# Tuning an antibody against the lipoprotein Blc

The target is the outer membrane lipoprotein Blc from Azohydromonas: MATAVPLAVAHFRVARQAPVATAPLLDLRRYAGRWFEIARLPLTTERECDSDVTATYTLLGRDRLRIVNSCYTRDGVLEEVRGVARPTGSDGAKLEVCFMPKALRWLPGSWAPYWVLHVDPDYGAAVVGTPDRKHLWLLSRSPFMDDSQLQRLLLHARAQGFDTTQLMRTPQGVHRS

The starting binder is an antibody Fv: VH: QVQLVQSGAEVKKPGSSVKVSCKASGGTISKFLISWVRQAPGQGLEWMGWILPYSGQTNYAQKFQGRVIITADESSNTAYMELNSLKSEDTAVYYCAKAQVPGPFPPGFIFYYRITIWGQGTMVTVSS VL: DIVLTQTPLSLPVSLGDQASISCRSSQSFLHYNGGNYLHWYLQKPGQSPKLLIYKVSNRASGVPDRFSGSGSGTDFTLKISRVEAEDLGVYFCSQNNYFGTTTFGAGTKLELK

Predicted structure:
């Protein structure tokens, strides 16, 4: 286990229980586009985002996604950050993401796991987590989701051993862009 | 609102160590990025390092690598900065500060931040 | 490491003057992921620094609109349209790099003639 890289970038550890299972196949072309964050597990570090959290993925070639994550602050200021996602192997649904500059992406530990646990057959909603089960996001093509759909998605996370008791909804439709 | 209150002024001899405390109120320190910055008399600001208290991860300026230890104690809601092997040029006001991590970086990517809340400062004087 | 060069180091003014302070970065961080994370702080005499402008041009809460910031790449400017007595003090620019470190400029002292 390499520890020469800052722990904040490369510190994920896999739990001792059965490894987290992911979607059996992820079609990156269909996964591209905009996703609204509907709900998440609480983040361990305070961030400025107040509402309207989105992730937009653009297919680069056949095996990478450009990432634009966006949110609004409480004061209505748009915040955007950019990165890249790539598959880690033949699974297709175990991605890794990097927000380092292109010239530095070769460094060990500059990539973090992004595991698609589930995507609906129409690619209208998705469940994303990390192998240590500490981070979880529920994503939708729509900014709003009723409770029954939310609970349906949560079953996928719970089946993989995620503790969803502290899940929180992400406000959407609060600020205009 | 979040406030950072630091320990009192200290007078130290060369070769000794100092440990400055920074107690947070109005928020839980484990959710902050805590940065330490010093200012020698009549001089500018000099970044020393930061800590993410929830994990204990630190990042130190190269100048202070090997001499500075930044820690946090979640139970007391307090961060600490220890500077070892003090020299007269370490005479300065030492600030703790809460940084704001921008927007929607995923966990573990804290490269861009700004300092939004500063402690009152702690004067450390190093003299023989 | 990034070096931030502020000019001038001392800026004598009369109240009501326009003031302009420059910050130049030794490296450009106009990258795919990194906008210009260049910030300005004001330290009044005997006080801790306070955030004035972040990300080049965004005023922090409570900062009057007579303060404006601009620039990109390596060259950044803070302007005060009409200096007031409460604006006197030392102005610092600051920038982050991709390794999560912070660099400060040497400071510009805004003071009465």
């Amino acid at each position: 286990m390499a520890t020469a890289v800052p722990l904040a970038v490369a510190h994920f550890r896999v739990a001792r229980q059965a490894p987290v299972a992911t979607a059996p196949l992820l079609d990156l072309r269909r996964y591209a586009g905009r996703w609204f964050e509907i709900a998440r597990l609480p983040l361990t570090t305070e961030r400025e985002c107040d509402s309207d959290v989105t992730a937009t993925y653009t297919l680069l070639g056949r095996d990478r996604l450009r990432i634009v994550n966006s949110c609004y602050t409480r004061d209505g200021v748009l915040e955007e950050v950019r990165g890249v996602a790539r598959p880690t192997g033949s699974d297709g649904a175990k991605l890794e993401v990097c927000f380092m500059p292109k010239a530095l992406r070769w460094l060990p530990g500059s990539w973090a796991p992004y595991w698609v646990l589930h995507v609906d057959p129409d690619y209208g909603a998705a469940v994303v987590g990390t192998p240590d089960r500490k981070h979880l996001w529920l994503l939708s093509r729509s900014p709003f989701m009723d409770d029954s759909q939310l609970q349906r998605l949560l079953l996928h996370a719970r089946a993989q051993g995620f503790d969803t008791t502290q899940l929180m909804r992400t406000p959407q439709g609060v600020h205009r862009s | 609102q979040v406030q950072l209150v630091q320990s009192g002024a200290e007078v130290k001899k060369p070769g000794s160590s100092v440990k400055v405390s920074c107690k947070a109120s109005g928020g839980t320190i484990s959710k902050f990025l805590i940065s330490w910055v010093r200012q020698a008399p009549g001089q500018g600001l000099e970044w020393m390092g930061w800590i993410l208290p929830y994990s204990g991860q630190t990042n130190y300026a190269q100048k202070f690598q090997g001499r500075v230890i930044i820690t946090a104690d979640e139970s007391s809601n307090t961060a600490y900065m220890e500077l070892n092997s003090l020299k007269s040029e370490d005479t300065a006001v030492y600030y703790c500060a809460k940084a704001q991590v921008p927007g929607p970086f995923p966990p573990g990517f804290i490269f861009y931040y700004r300092i939004t809340i500063w402690g009152q400062g702690t004067m450390v004087t190093v003299s023989s | 490491d990034i070096v931030l060069t502020q000019t001038p180091l001392s800026l004598p003014v009369s109240l009501g003057d326009q003031a302009s302070i420059s910050c130049r970065s030794s490296q450009s961080f106009l990258h795919y992921n990194g906008g210009n994370y260049l910030h300005w702080y004001l330290q009044k005499p005997g006080q801790s620094p306070k955030l004035l402008i972040y990300k080049v041009s965004n005023r922090a809460s409570g900062v009057p609109d007579r303060f404006s910031g601009s620039g990109s790449g390596t060259d950044f400017t803070l302007k005060i349209s009409r200096v007031e007595a409460e604006d006197l003090g030392v102005y610092f620019c600051s920038q982050n790099n991709y390794f999560g470190t912070t660099t400060f400029g040497a400071g510009t002292k805004l003071e009465l003639k």

The site combines a charged Blc loop (P42 to C49), strand residues including N69, V81 and W137, and a hydrophobic stretch from F99 to L107. The heavy-chain CDR-H3 loop supplies most contacts, while the light chain meets Blc around R82 and P101. Numbering is sequential along each chain, with no antibody scheme.

Every structure and outcome here is computed, and none has been measured. Each round mutates the template, the best design so far, and is compared with it.

## Light-chain Y32E

What happens when a CDR-L1 tyrosine becomes glutamate? Predicted binding is stronger. The tyrosine rests on Blc R82 and G83 and hydrogen-bonds to the G83 backbone. Glutamate keeps only R82 of these but adds a salt bridge to Blc R105, while light-chain H31 gains Blc P101. An acid plausibly suits a spot near two arginines. The mutation joins the template.

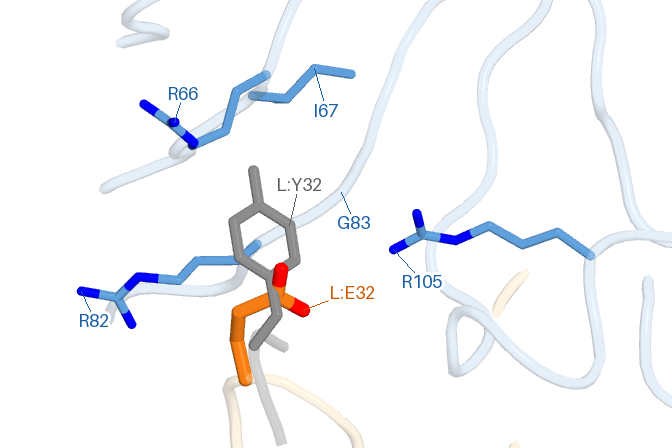
Light-chain Y32E, with the old side chain gray, the new one orange, and Blc residues including R82, G83 and R105 blue. Dashes in these pictures mark polar contacts in a single prediction; the text follows the consensus of the predictions, so the two can differ.

## Heavy-chain Q100F and F109W

How do two larger aromatics fare in CDR-H3? The pair is predicted to be very damaging. Heavy-chain F100 adds Blc E46 to the glutamine's contact with E48. At 109, phenylalanine lies against Blc V97, C98, F99 and A112, but tryptophan retains only F99. The pose shifts, and heavy-chain P104 loses Blc S70 and E79. Bulk may be the problem, though neither mutation is isolated. The template stands.

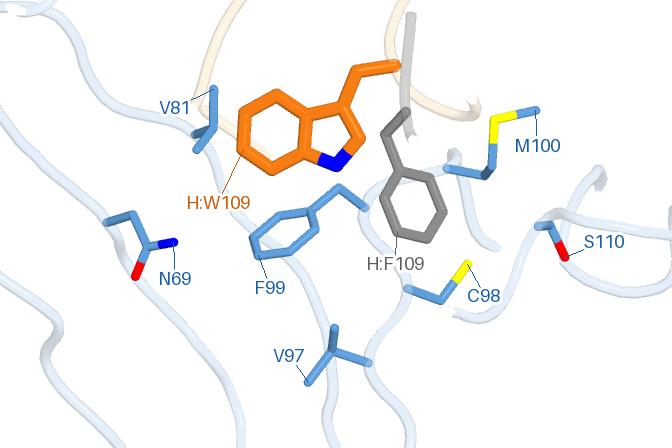
Heavy-chain F109W beside Blc V97, C98 and F99.

## Heavy-chain F105G

What if this CDR-H3 phenylalanine loses its side chain? Predicted binding is much weaker, so the phenylalanine stays. Glycine preserves the backbone hydrogen bond to Blc R47, but the ring's packing against Blc V81 and F99 disappears. Heavy-chain P107 and F109 also shed contacts, suggesting that the ring helps seat its neighbors.

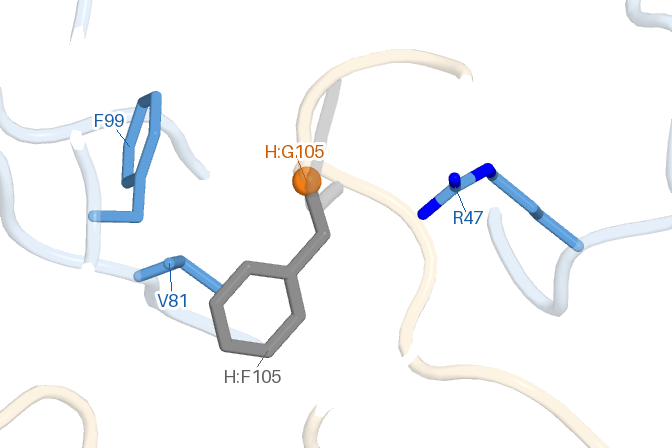
Heavy-chain F105G with Blc R47, V81 and F99.

## Heavy-chain K31R

Does it matter which basic residue sits here in CDR-H1? Arginine is predicted to be advantageous and enters the template. Lysine offers only a backbone-to-backbone hydrogen bond with Blc E46. Arginine keeps it, packs against E46 and hydrogen-bonds to the Blc L43 backbone. With the charge unchanged, the gain probably reflects its longer reach and extra hydrogen-bond donors.

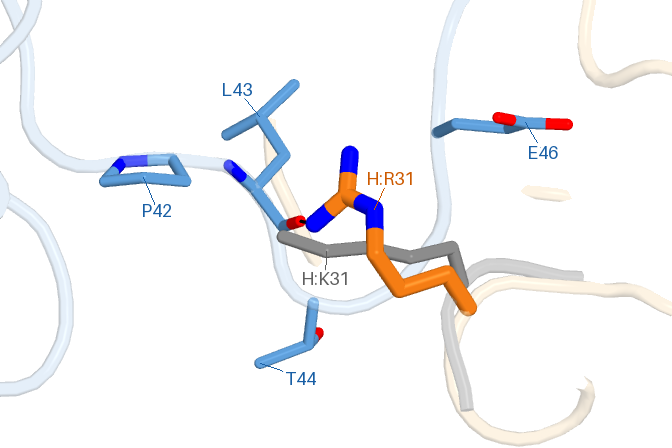
Heavy-chain K31R next to Blc L43 and E46.

## Heavy-chain F105Q

What does glutamine do in place of the ring? It is predicted to be very harmful and is dropped. As with glycine, the backbone bond to Blc R47 survives while contacts with V81 and F99 vanish. A new salt bridge from heavy-chain R114 to Blc E79 does not compensate. Both substitutions point to a need for a large nonpolar surface here.

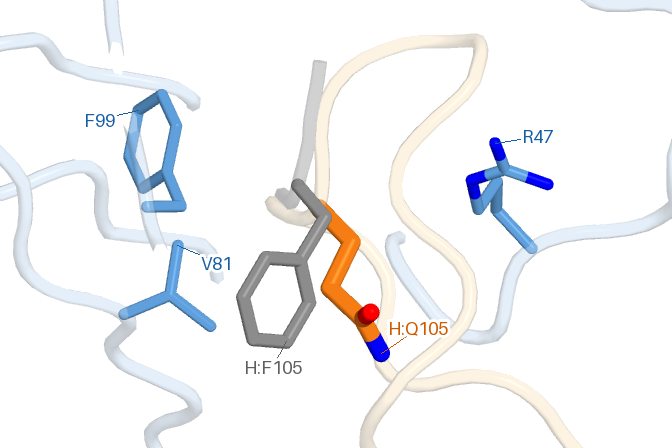
Heavy-chain F105Q with Blc R47, V81 and F99.

## Heavy-chain P106T and F109Y

What comes of adding two hydroxyl-bearing residues to CDR-H3? Predicted binding is greatly reduced, leaving the template as it is. Threonine still meets Blc F99 but loses the proline's backbone bond to R47. Tyrosine gives up the phenylalanine's packing around Blc V97 to F99 and only grazes M100, G109 and S110. Heavy-chain F105 also lets go of Blc R47 and V81. Either mutation could be responsible.

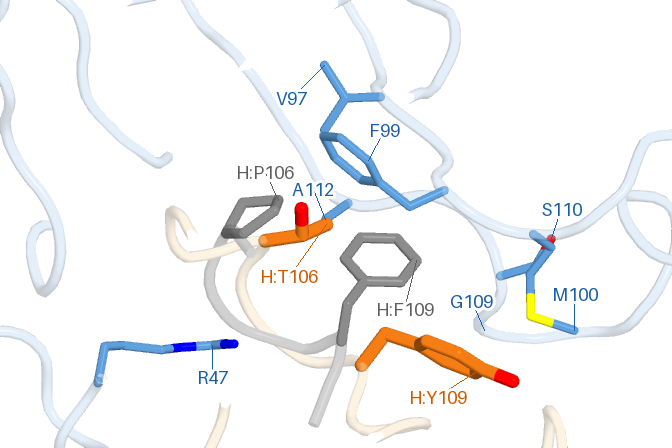
Heavy-chain P106T and F109Y with Blc R47, V97, F99, M100 and S110.

## Light-chain Y98R

How does arginine compare with tyrosine in CDR-L3? Predicted binding is weaker, and tyrosine remains. Both residues touch Blc P101 and L104, but light-chain N33 loses its hold on Blc V81 and R82, including a hydrogen bond. A charged group may suit this nonpolar patch less well than a ring does.

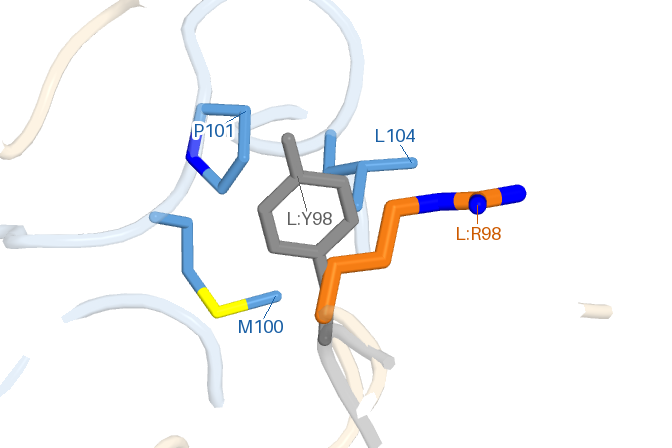
Light-chain Y98R against Blc M100, P101 and L104.

## Heavy-chain Q100M

What about methionine at this CDR-H3 position? It is predicted to be harmful and is not kept. Glutamine packs against Blc E48, while methionine touches both R47 and E48. The added contact does not explain the decline, though a polar amide may be more at home beside charged residues.

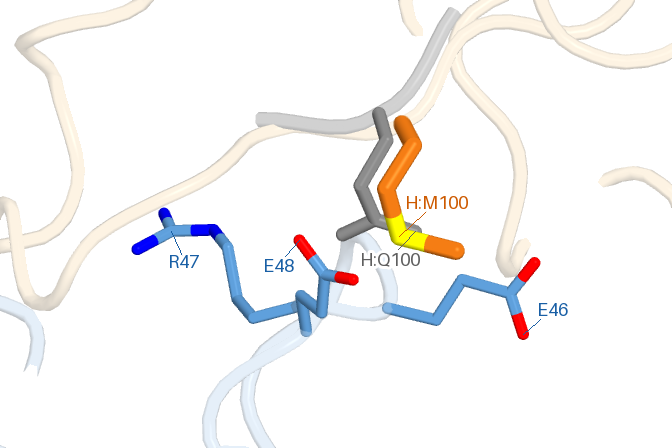
Heavy-chain Q100M beside Blc E46, R47 and E48.

## Heavy-chain P106D and Y112G

How does CDR-H3 respond to gaining an acid and losing a ring? Predicted binding is far weaker, so neither mutation carries forward. Aspartate trades the proline's contact with Blc F99 for L43, T44 and H135, hydrogen-bonding to T44 and forming a salt bridge with R47. Glycine removes the tyrosine's faint contact with Blc F99 to P101. Heavy-chain P104 meanwhile loses its bond to Blc N69. The new polar contacts seem to come with a rearranged loop, but the two mutations' effects cannot be separated.

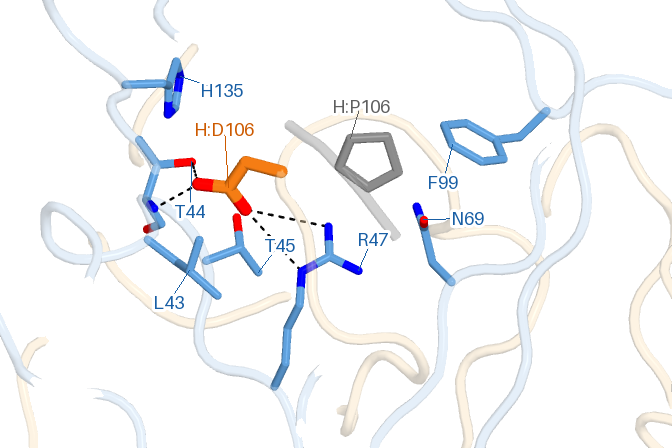
Heavy-chain P106D among Blc L43, T44, R47, F99 and H135.

## Heavy-chain P106M

What does methionine alone do at 106? It is predicted to be severely damaging, and proline stays. Methionine keeps the proline's contacts with Blc R47 and F99 and adds V81, but heavy-chain F105 loses all three of those partners. The longer side chain appears to displace its neighbor, and proline's rigidity may also be missed.

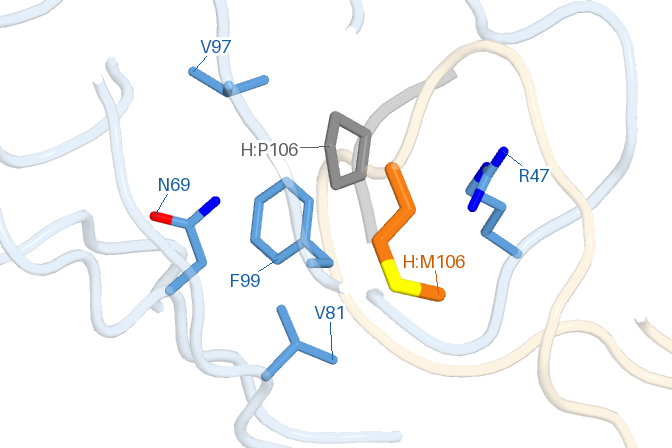
Heavy-chain P106M with Blc R47, V81 and F99.

## Heavy-chain P107V

And valine for the next CDR-H3 proline? Predicted binding is reduced, so the template is unchanged. Proline nestles against Blc L43, H135 and W137, whereas valine reaches only H135. Heavy-chain P106 also loses its backbone bond to Blc R47. The residues are similar in size, so proline's shape and backbone constraint are probably what count.

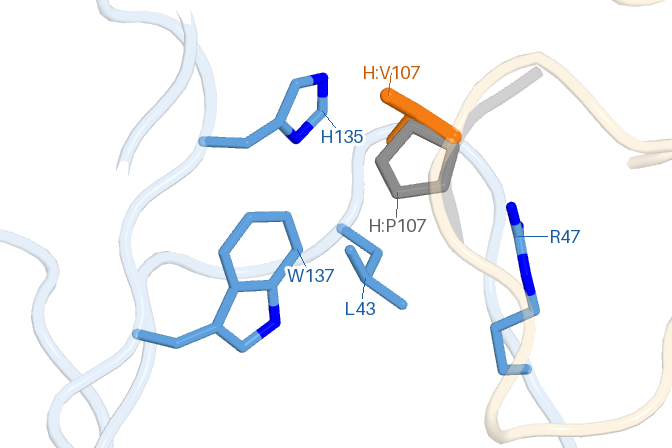
Heavy-chain P107V beside Blc L43, H135 and W137.

## Heavy-chain R31Y and G103M

What follows from tyrosine in CDR-H1 and methionine in CDR-H3? Together they are predicted to be highly damaging and are discarded. Tyrosine holds Blc E46 and adds P42 but loses the arginine's bond to L43. Where glycine barely brushes the target, methionine presses against Blc C49, N69, C71 and V81. These are also partners of heavy-chain P104, which loses S70 and its bond to N69. Crowding is a plausible cause, though neither mutation is tested alone.

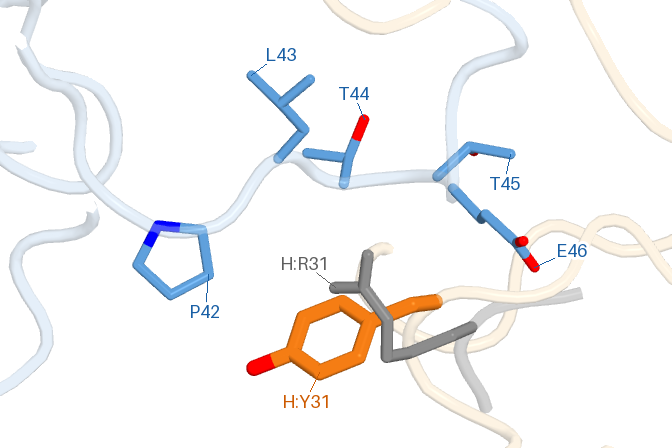
Heavy-chain R31Y along Blc P42, L43, T44 and E46.

## Heavy-chain S30R and S55D

What do new charges in CDR-H1 and CDR-H2 bring? Predicted binding is improved, and both join the template. Residue 30 only skims Blc T44 as either serine or arginine, and residue 55 has no steady target contact before or after. Elsewhere, heavy-chain R31 gains Blc P42 and T44, and heavy-chain Y112 hydrogen-bonds to the Blc F99 backbone. The effect looks indirect and cannot be assigned to either mutation.

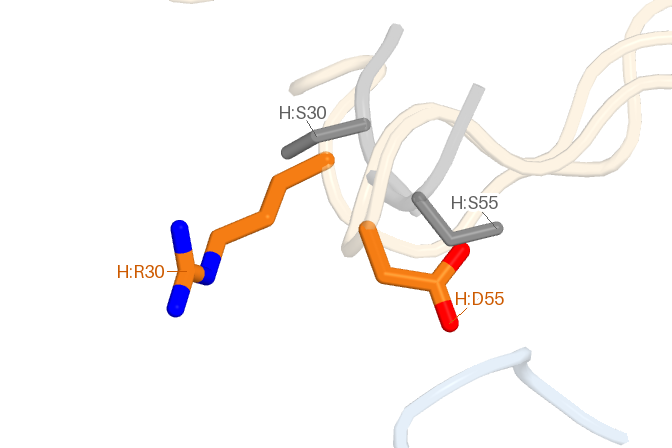
Heavy-chain S30R and S55D, with no Blc residue close enough to draw.

## Light-chain G34I

Does a branched side chain in CDR-L1 make a difference? It is predicted to be harmful, so glycine is retained. Neither residue steadily touches the target, yet light-chain N33 loses Blc V81 and heavy-chain Y112 loses its bond to Blc F99. Glycine may allow a loop shape that isoleucine resists.

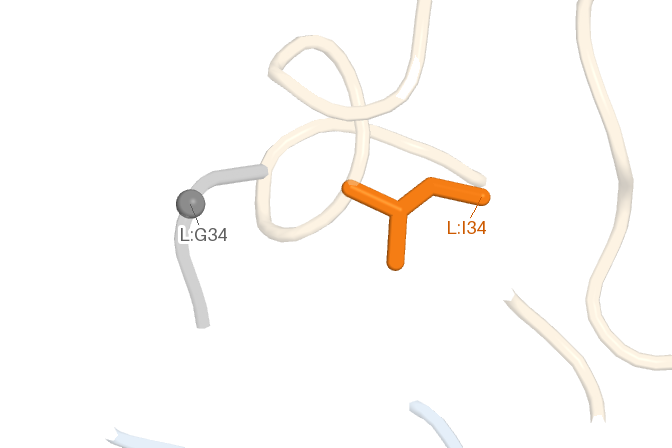
Light-chain G34I, with the old binder laid onto the new pose and no Blc residue close enough to draw.

## Heavy-chain V101I

What does one extra carbon do at this CDR-H3 position? Predicted binding is weaker, and valine stays. Isoleucine keeps the valine's contact with Blc R47, adding T45 and a backbone bond with E48. However, heavy-chain R31 exchanges Blc P42 for packing on E46, and heavy-chain Y112 loses its bond to Blc F99. Those shifts may outweigh the local gain.

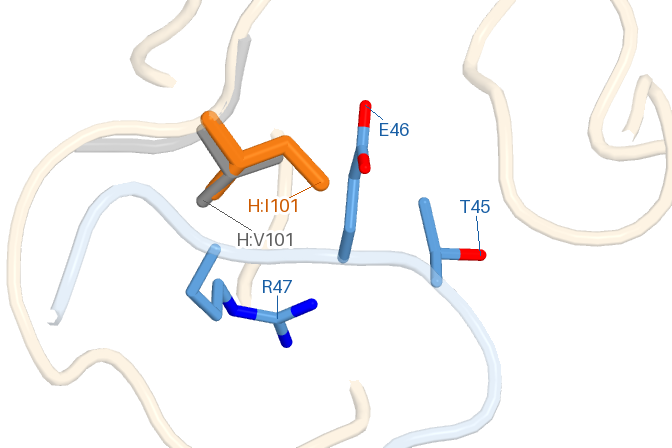
Heavy-chain V101I next to Blc T45, E46 and R47.

## What Blc wants from a binder

The best design carries light-chain Y32E and heavy-chain S30R, K31R and S55D. Its predicted binding is much stronger than the start's, and its interface is modelled with confidence.

Its sequence is: VH: QVQLVQSGAEVKKPGSSVKVSCKASGGTIRRFLISWVRQAPGQGLEWMGWILPYDGQTNYAQKFQGRVIITADESSNTAYMELNSLKSEDTAVYYCAKAQVPGPFPPGFIFYYRITIWGQGTMVTVSS VL: DIVLTQTPLSLPVSLGDQASISCRSSQSFLHENGGNYLHWYLQKPGQSPKLLIYKVSNRASGVPDRFSGSGSGTDFTLKISRVEAEDLGVYFCSQNNYFGTTTFGAGTKLELK

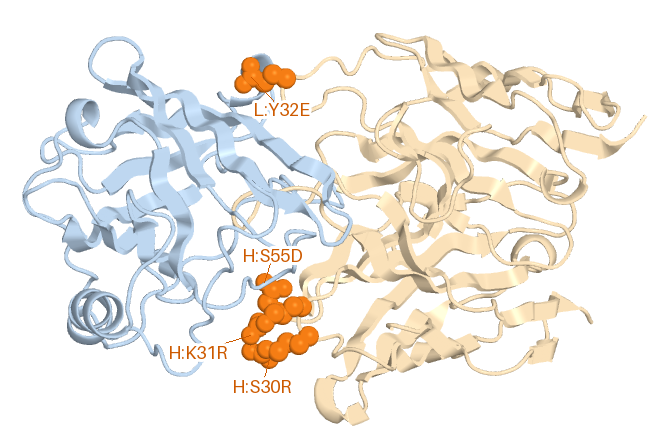
The final complex, with Blc pale blue, the antibody pale orange and side chains that differ from the start as orange spheres.

The predictions favor keeping the nonpolar core of heavy-chain CDR-H3. P104 covers the Blc strands around N69, F105 puts a ring on Blc V81 and F99, and P107 fits against Blc H135 and W137. Proline is preferred at 106, seemingly because it leaves room for its neighbor. F109 spans Blc V97 to M100, although its replacements appear only in paired mutations.

Around that core, the predictions favor polar and charged residues. Heavy-chain K98 and R114 pair with Blc E46 and E48, and light-chain K55 with Blc E79. On the heavy chain, arginine is preferred to lysine at 31 and glutamine to methionine at 100, with the R30 and D55 pair helping at the edge. On the light chain, glutamate is favored at 32, near Blc's arginines, tyrosine at 98 and glycine at 34.

They disfavor removing the heavy-chain F105 ring, replacing the neighboring prolines and adding bulk to CDR-H3, where a new contact often comes at the expense of an existing one.